Biochemist: The target is a DUF4387 domain-containing protein from Bacillota, possibly a single domain of it: MRLMDYAEVIRSKNASPFITTLDIFFSDGEKYQTVRDSEAITPQAIAELYKIPLEDVLGIWFVDECLGIKISFLKPVPSDDPTCADLYGAQQSSPLFELNID

The starting binder is a nanobody: DVQLQESGGGSVQAGGSLTLSCTASGLSSNLYVFGWYRQAPGKERELIATISFIDRTKYKDSVQGRFIITRDNTGDNTKSTVTLQMNRLKPEDTAVYYCNTVNAETDEETWGQGTRVTVSS

A model of the two together, with the target as the first chain:
């Protein structure tokens, strides 16, 4: 099953111009525990999904109290080139949707 | 409470060098990422360099190869000093330079007061 089949909310935000944060929240403790125990969410998996170096993954935090997973990674310093497409905003959470939990 | 103090600003001739320092205190962990920003008169503030807690560095194209960001590695998680070595300075580098930090776990952001750099032609 995919992460989107377990999670209630999958979203992204820019913690700063150089850090992206992904938040995953579950409404059900059993679904949260299934995803956590699967070990599918790792720094290596995030680096592959987002096509970034492993050293740019800052951390993954499992917050049992709110049934949540927080992921933070570095993004490049913004370019001065106005034609350079920076598509990180609205679509940064979508690679997580299809992550296989099995 | 996190506090940042910048130092090392001043005036220099084009082609010269300056070293900026940012002394951080009140850090709650080792999970802080630091950045240097600058704001030229009449311009928007821009991020120019970052350094992570594992010393991963990134630079804006306009300073790549001329500026070097480093961080001390003291083992005391409550304090840190981040340095920006600025070489081959140009009049276009004239700006107020700000130190910034973000806790990667909490997203808390802190800014320094800024230090002025003037590069004369």
């Amino acid at each position: 099953m995919r992460l989107m089949d377990y999670a209630e909310v999958i979203r992204s935000k820019n913690a700063s111009p150089f850090i992206t944060t992904l938040d995953i929240f579950f409404s059900d403790g059993e679904k949260y525990q299934t995803v956590r125990d699967s070990e599918a969410i790792t720094p290596q998996a995030i680096a592959e999904l987002y096509k970034i170096p492993l050293e740019d993954v800052l951390g993954i935090w499992f917050v049992d109290e709110c049934l949540g997973i927080k992921i933070s990674f570095l993004k490049p310093v913004p370019s001065d080139d106005p034609t350079c497409a920076d598509l990180y905003g609205a679509q940064q959470s979508s690679p997580l949707f299809e992550l296989n939990i099995d | 409470d996190v506090q940042l103090q910048e130092s090392g600003g001043g005036s220099v001739q084009a082609g010269g060098s300056l070293t900026l320092s940012c002394t951080a205190s009140g850090l709650s962990s080792n999970l802080y990422v630091f950045g240097w920003y600058r704001q030229a008169p009449g311009k928007e503030r821009e991020l120019i360099a970052t350094i992570s807690f594992i010393d991963r560095t990134k630079y804006k194209d306009s300073v790549q190869g001329r500026f070097i960001i480093t961080r001390d590695n003291t083992g005391d998680n409550t304090k840190s000093t981040v340095t920006l070595q600025m070489n081959r300075l140009k009049p276009e580098d004239t700006a107020v330079y700000y130190c910034n930090t973000v806790n990667a776990e909490t997203d808390e952001e802190t800014w320094g007061q800024g230090t002025r750099v003037t590069v004369s032609s």

Where do they meet?

Structural biologist: The structures here are computed, so every effect on binding is a prediction rather than a measurement. Numbering is sequential along each chain, not by an antibody scheme. The site spans target strands carrying Ile19, Leu58, Trp61, Lys70 and Leu74, loops carrying Phe18 and Lys75 to Asp80, and helical Glu55 and Asp56. All three binder CDR loops and part of the framework touch it.

Biochemist: With the starting design as the reference, what does R56I/E105V/D107L do?

Structural biologist: It is predicted to be very harmful. In the reference, binder Arg56 forms a salt bridge with target Asp56, binder Asp107 pairs with target Lys13 and Lys70, and binder Glu105 rests on target Trp61. Hydrophobic replacements cannot keep those charge pairs, but no reliable complex emerges to show which loss matters.

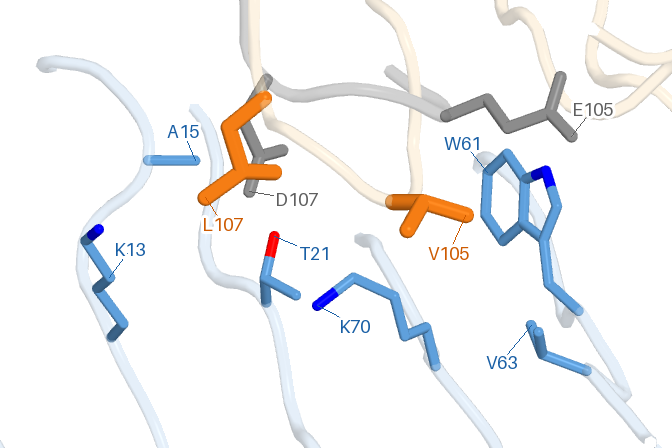
D107L and E105V near target Lys13, Trp61 and Lys70, with old side chains gray, new ones orange and target residues blue. Throughout, dashed lines are the polar contacts of just the one model drawn; only those that persist from model to model count as bonds in the text.

Biochemist: What about Y59F/N100R/E109R?

Structural biologist: It underperforms badly in silico. Binder Tyr59, Asn100 and Glu109 only graze target Val77, Phe18 and Ser16, respectively. The long, charged arginines may be hard to accommodate in CDR3, though the design's placement is too uncertain to tell.

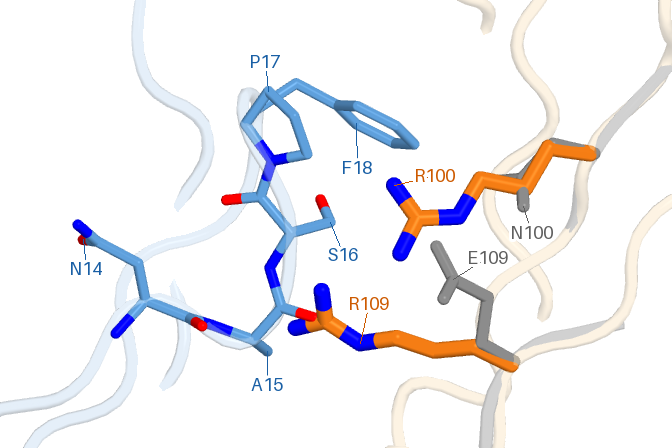
E109R and N100R, overlaid on the reference pose, near target Ser16, Pro17 and Phe18.

Biochemist: And G35S alone?

Structural biologist: That is expected to reduce affinity sharply. Gly35 in the binder's CDR1 just brushes target Phe18, and with serine this design has no dependable pose. So light a contact does not explain so large an effect.

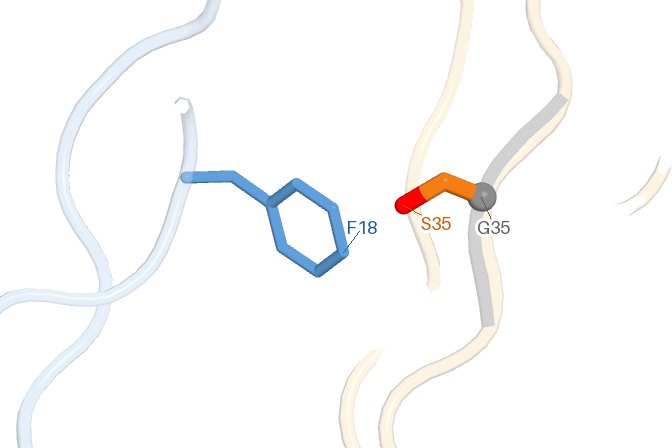
G35S, overlaid on the reference pose, beside target Phe18.

Biochemist: How does E105R fare?

Structural biologist: It is predicted to be helpful and becomes the reference. Like the glutamate, the binder's new CDR3 arginine lies against target Trp61, although the backbone hydrogen bond to target Lys70 is absent from this model. Arginine may suit the electron-rich indole ring better, but the contacts alone do not establish why.

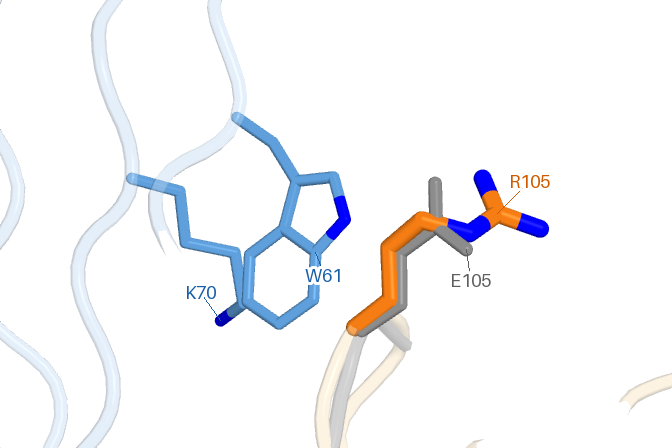
E105R beside target Trp61 and Lys70.

Biochemist: What happens with L31Q/G35E/T50S?

Structural biologist: Expected affinity falls steeply. Binder positions 31 and 50 still touch target Trp61 and Phe18, respectively, and binder Glu35 gains a hydrogen bond to target Ser16. Binder Lys58 reaches target Phe18, but binder Val33 and Tyr37 lose that ring, and binder Leu47 loses target Val77. A carboxylate may disturb this hydrophobic cluster, though its effect is not isolated.

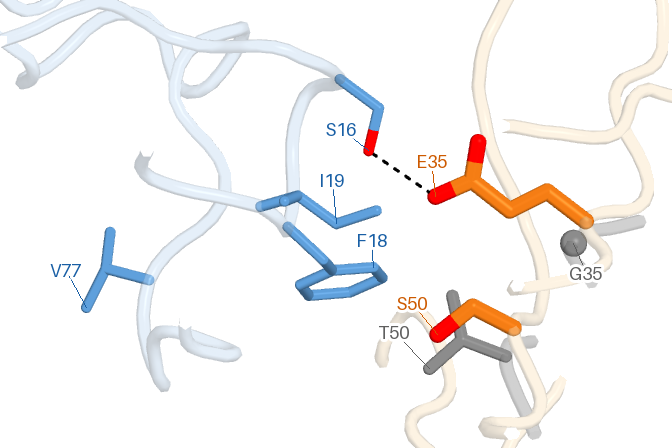
G35E and T50S among target Ser16, Phe18, Ile19 and Val77.

Biochemist: And S52R/Y59K?

Structural biologist: The pair is predicted to be strongly harmful. In the binder's CDR2, Ser52 lightly touches target Leu58 and Leu74, and Tyr59 skims target Val77. Positive charges may suit these nonpolar neighbors poorly, but there is no trustworthy pose to check.

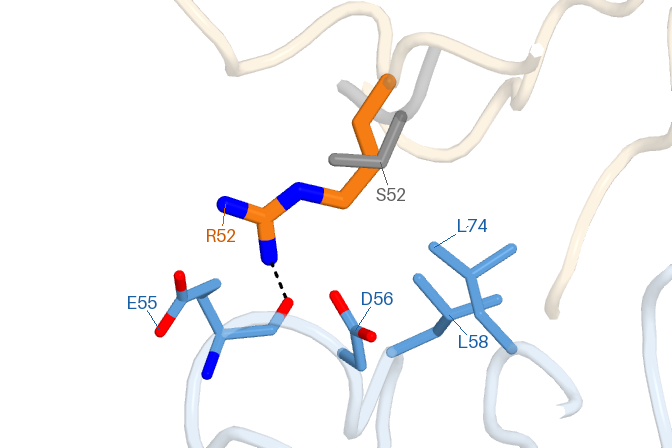
S52R near target Glu55, Asp56, Leu58 and Leu74.

Biochemist: What does V33I/I54V/A104L give?

Structural biologist: It underperforms by a wide margin in silico, with no settled pose. Binder Val33 nestles among target Phe18, Ile19 and Leu58, and binder Ile54 meets target Glu55. Binder Ala104 touches target Leu58 while its backbone hydrogen-bonds to target Ser72. Extra bulk at 33 and 104 could overfill a close fit.

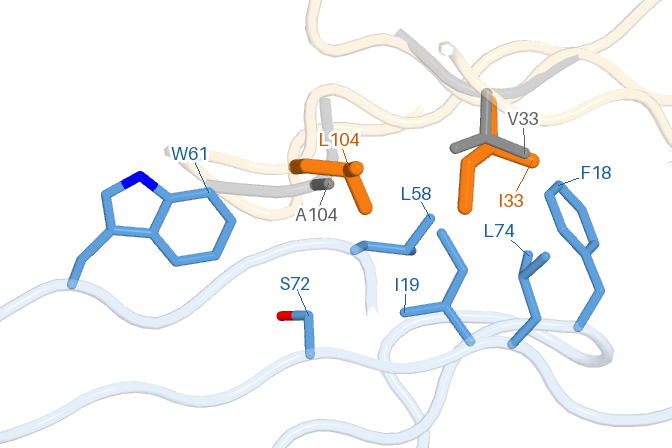
A104L and V33I, overlaid on the reference pose, near target Phe18, Ile19, Leu58 and Ser72.

Biochemist: And I54L?

Structural biologist: It is predicted to be harmless but brings no clear gain, so the reference keeps isoleucine. Binder Ile54 leans on target Glu55, whereas leucine only grazes target Glu55 and Val57. Close packing here seems to matter little.

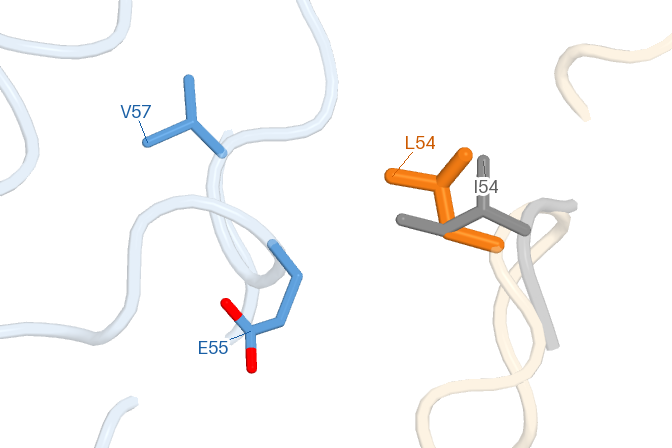
I54L beside target Glu55 and Val57.

Biochemist: What about T50Y?

Structural biologist: It is expected to reduce affinity. Binder Thr50 contacts target Phe18. Tyrosine keeps that contact, reaches target Leu74 and Val77, and hydrogen-bonds to the backbone of target Lys75. Binder Arg56 also gains a salt bridge to target Glu55, but binder Lys58 loses its packing on target Leu74. The ring may compete with that lysine for space, so added contacts need not mean a better design.

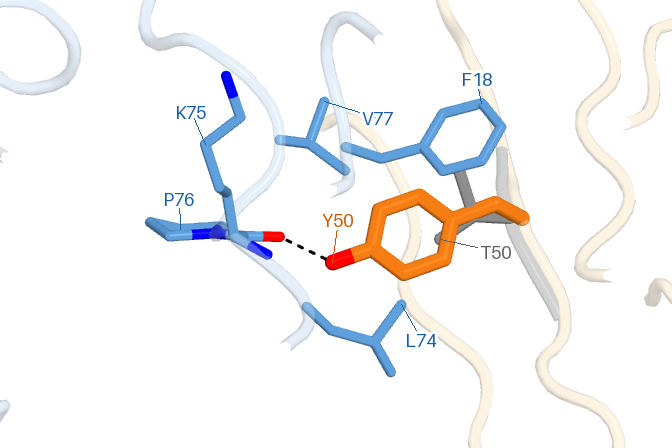
T50Y among target Phe18, Leu74, Lys75 and Val77.

Biochemist: How does K58D/D107S compare?

Structural biologist: It outperforms the reference in silico, and both substitutions are carried forward with E105R. Binder Lys58 pairs with target Asp56 and touches target Leu74. Aspartate instead sits against target Val77 and hydrogen-bonds to its backbone, plausibly a good fit for a short acceptor. Binder Ser107 gives up the salt bridges to target Lys13 and Lys70 and a hydrogen bond to target Thr21, so these appear dispensable here. Neither substitution can take sole credit.

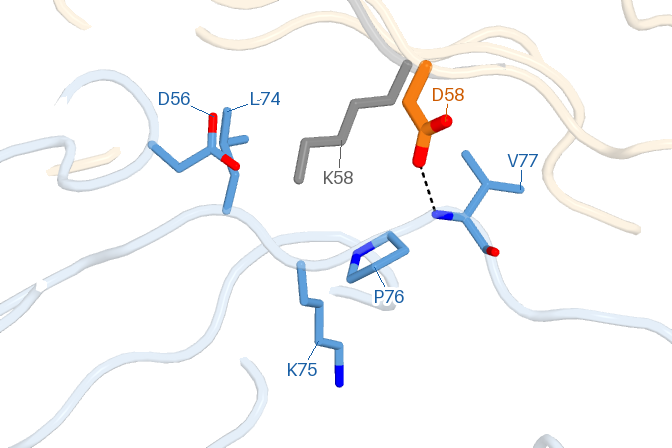
K58D near target Asp56, Leu74 and Val77.

Biochemist: What comes of G35S/T50W/R105F?

Structural biologist: The design is predicted to be very harmful. It alters binder Gly35 and Thr50, both beside target Phe18, and binder Arg105, which in this reference touches target Trp61 and makes a backbone hydrogen bond to target Lys70. Without a credible pose, the cause stays open.

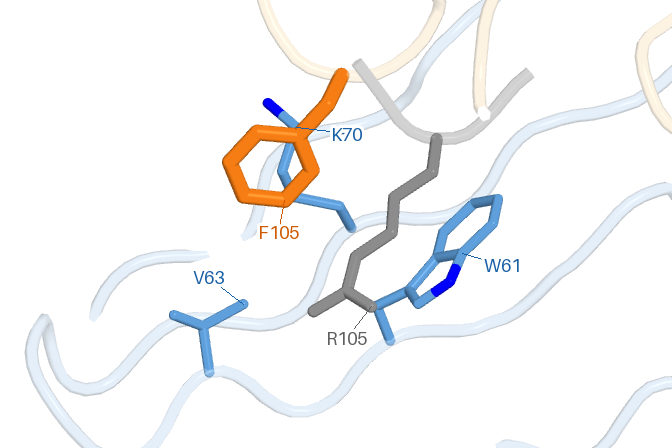
R105F near target Trp61, Val63 and Lys70.

Biochemist: And F53P/R105F?

Structural biologist: It underperforms in silico. Binder Phe53 rests on target Leu58, which proline hardly reaches. Binder Phe105 contacts target Trp61 and Lys70 but lacks the backbone hydrogen bond, and binder Arg56 no longer packs against target Asp56. Lost hydrophobic cover or the missing bond could each contribute.

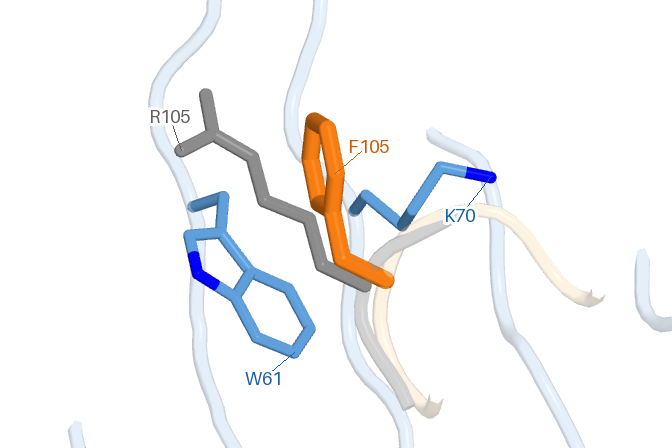
R105F beside target Trp61 and Lys70.

Biochemist: What about G35S/T50W/N103H?

Structural biologist: This design is expected to enhance affinity and becomes the reference. Binder Ser35 now sits against target Phe18. Binder Trp50 touches that ring too, extends over target Leu74 and Lys75, and hydrogen-bonds to the latter's backbone. Binder Asp58 gains target Pro76, while binder Tyr37 loses target Phe18. Binder position 103 has no steady target contact before or after.

The indole offers a broad face and a hydrogen-bond donor, and may fit more easily with binder Lys58 replaced. Yet G35S/T50W underperforms when joined by R105F, so keeping binder Arg105, adding His103, or both seems to matter.

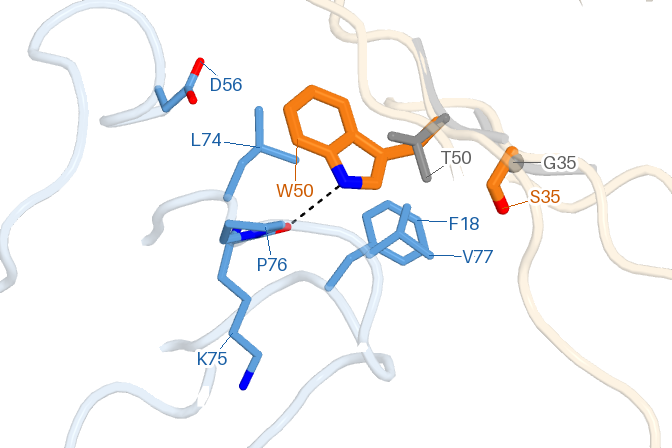
T50W and G35S among target Phe18, Leu74, Lys75 and Pro76.

Biochemist: How does S28D/D55G/R105F do?

Structural biologist: It underperforms severely in silico. Binder positions 28 and 55 make no lasting target contact in either form. Binder Phe105 retains target Trp61, adds target Val63 and Lys70, and makes a backbone hydrogen bond to that lysine. These contacts do not account for the decline.

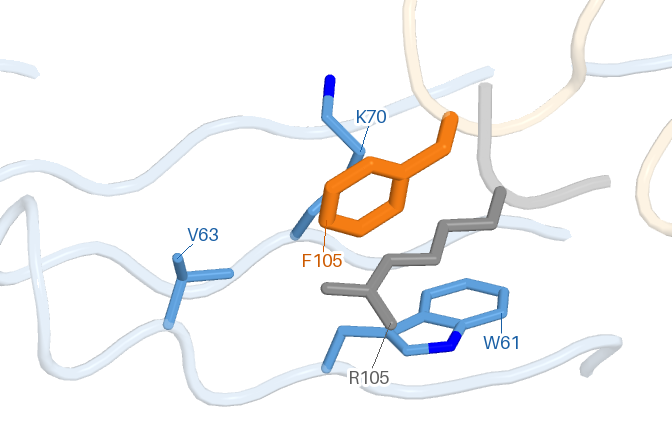
R105F with target Trp61, Val63 and Lys70.

Biochemist: And V33W/R105V/S107V?

Structural biologist: That is expected to reduce affinity greatly, and the binder cannot be placed reliably. Tryptophan may be too large for binder Val33's niche among target Phe18, Ile19 and Leu58. However, the design also shortens binder Arg105, which lies on target Trp61, and replaces binder Ser107, which skims target Ala15 and Thr21.

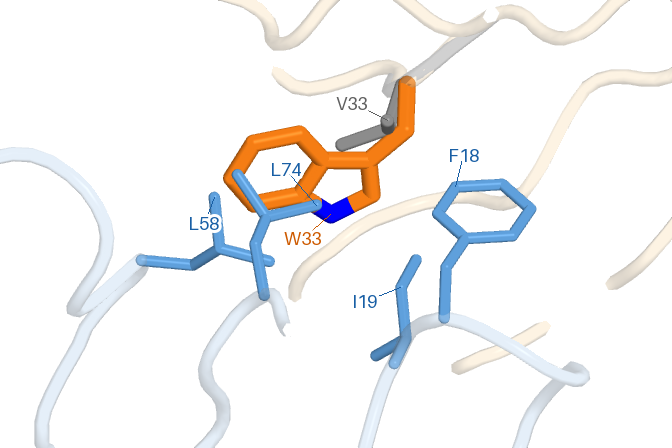
V33W, overlaid on the reference pose, near target Phe18, Ile19 and Leu58.

Biochemist: What does V33T/S35T/S52K do?

Structural biologist: It is predicted to be highly harmful. Beside target Phe18, binder position 33 gains a hydroxyl and position 35 a methyl branch, while binder position 52 gains a charge near target Leu74. Any of these might upset the nonpolar packing, but no convincing complex shows which.

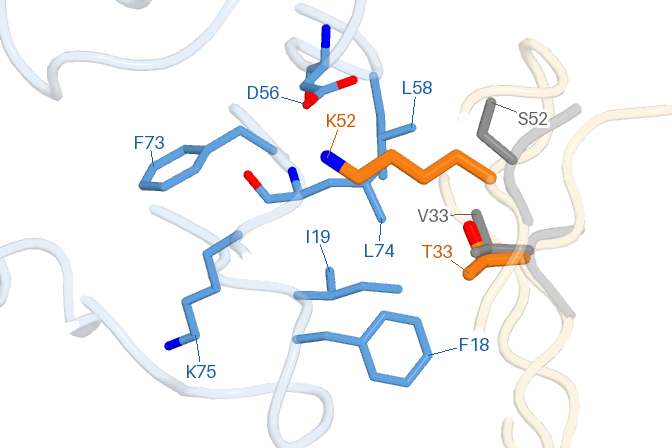
V33T and S52K, overlaid on the reference pose, near target Phe18, Ile19, Leu58 and Leu74.

Biochemist: And F53P/R105F on the current reference?

Structural biologist: Here it underperforms heavily in silico, this time without a dependable pose. It removes the binder's Phe53 ring from target Leu58 and its Arg105 side chain from target Trp61. Proline might also distort CDR2, though the substitutions' effects cannot be separated.

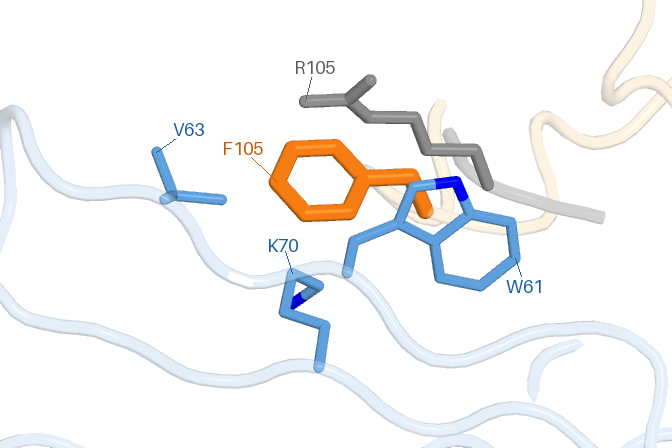
R105F alongside target Trp61, Val63 and Lys70.

Biochemist: What about V33F/W50V/I54R?

Structural biologist: A large loss of affinity is expected. The design enlarges binder Val33 beside target Phe18, removes the binder's Trp50 indole from target Leu74 and Lys75, and replaces binder Ile54 next to target Glu55. Crowding at one spot and a gap at another are plausible, but the pose is too uncertain to confirm either.

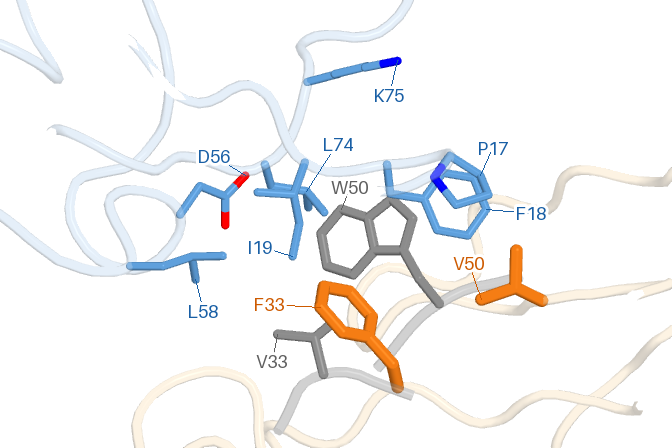
V33F and W50V, overlaid on the reference pose, near target Phe18, Ile19, Leu74 and Lys75.

Biochemist: Which design is best overall?

Structural biologist: G35S/T50W/K58D/N103H/E105R/D107S, which far outperforms the start in silico and has a confidently predicted interface. Its sequence is: DVQLQESGGGSVQAGGSLTLSCTASGLSSNLYVFSWYRQAPGKERELIAWISFIDRTDYKDSVQGRFIITRDNTGDNTKSTVTLQMNRLKPEDTAVYYCNTVHARTSEETWGQGTRVTVSS

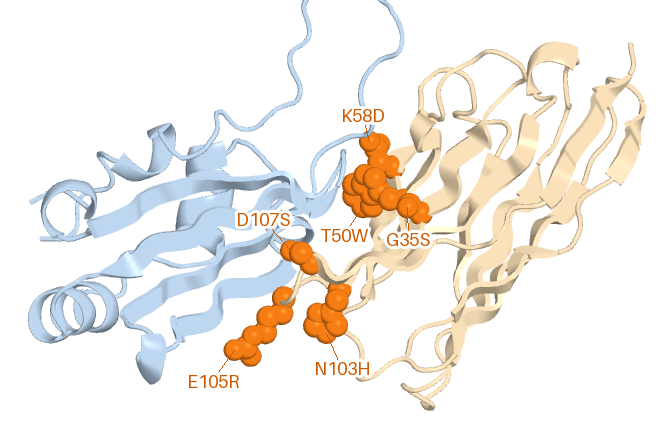
The whole final complex, with the target pale blue, the binder pale orange and side chains that differ from the start as orange spheres.

Biochemist: So what does this target want from a binder?

Structural biologist: The predictions favor fitted hydrophobic cover over target Phe18, Ile19 and Leu58. The binder supplies it with compact Val33, Val102 and Ala104, framework Leu47, and aromatic Trp50 and Phe53. They also favor hydrogen bonds to the target's loop backbone, from binder Trp50 to target Lys75 and from binder Asp58 to target Val77. Binder Arg56 keeps its salt bridge to target Asp56, and arginine is preferred to glutamate at binder position 105, against target Trp61. Binder position 54 accepts isoleucine or leucine.

Context matters, since binder Ser35, Trp50, Asp58, His103 and Ser107 are supported only in combination, and G35S and T50Y each underperform as single substitutions in earlier references. The predictions disfavor designs that replace binder Val33, put a charge at 35 or 52, place proline at 53, or use phenylalanine or valine at 105, although each of those warnings comes from substitutions made alongside others.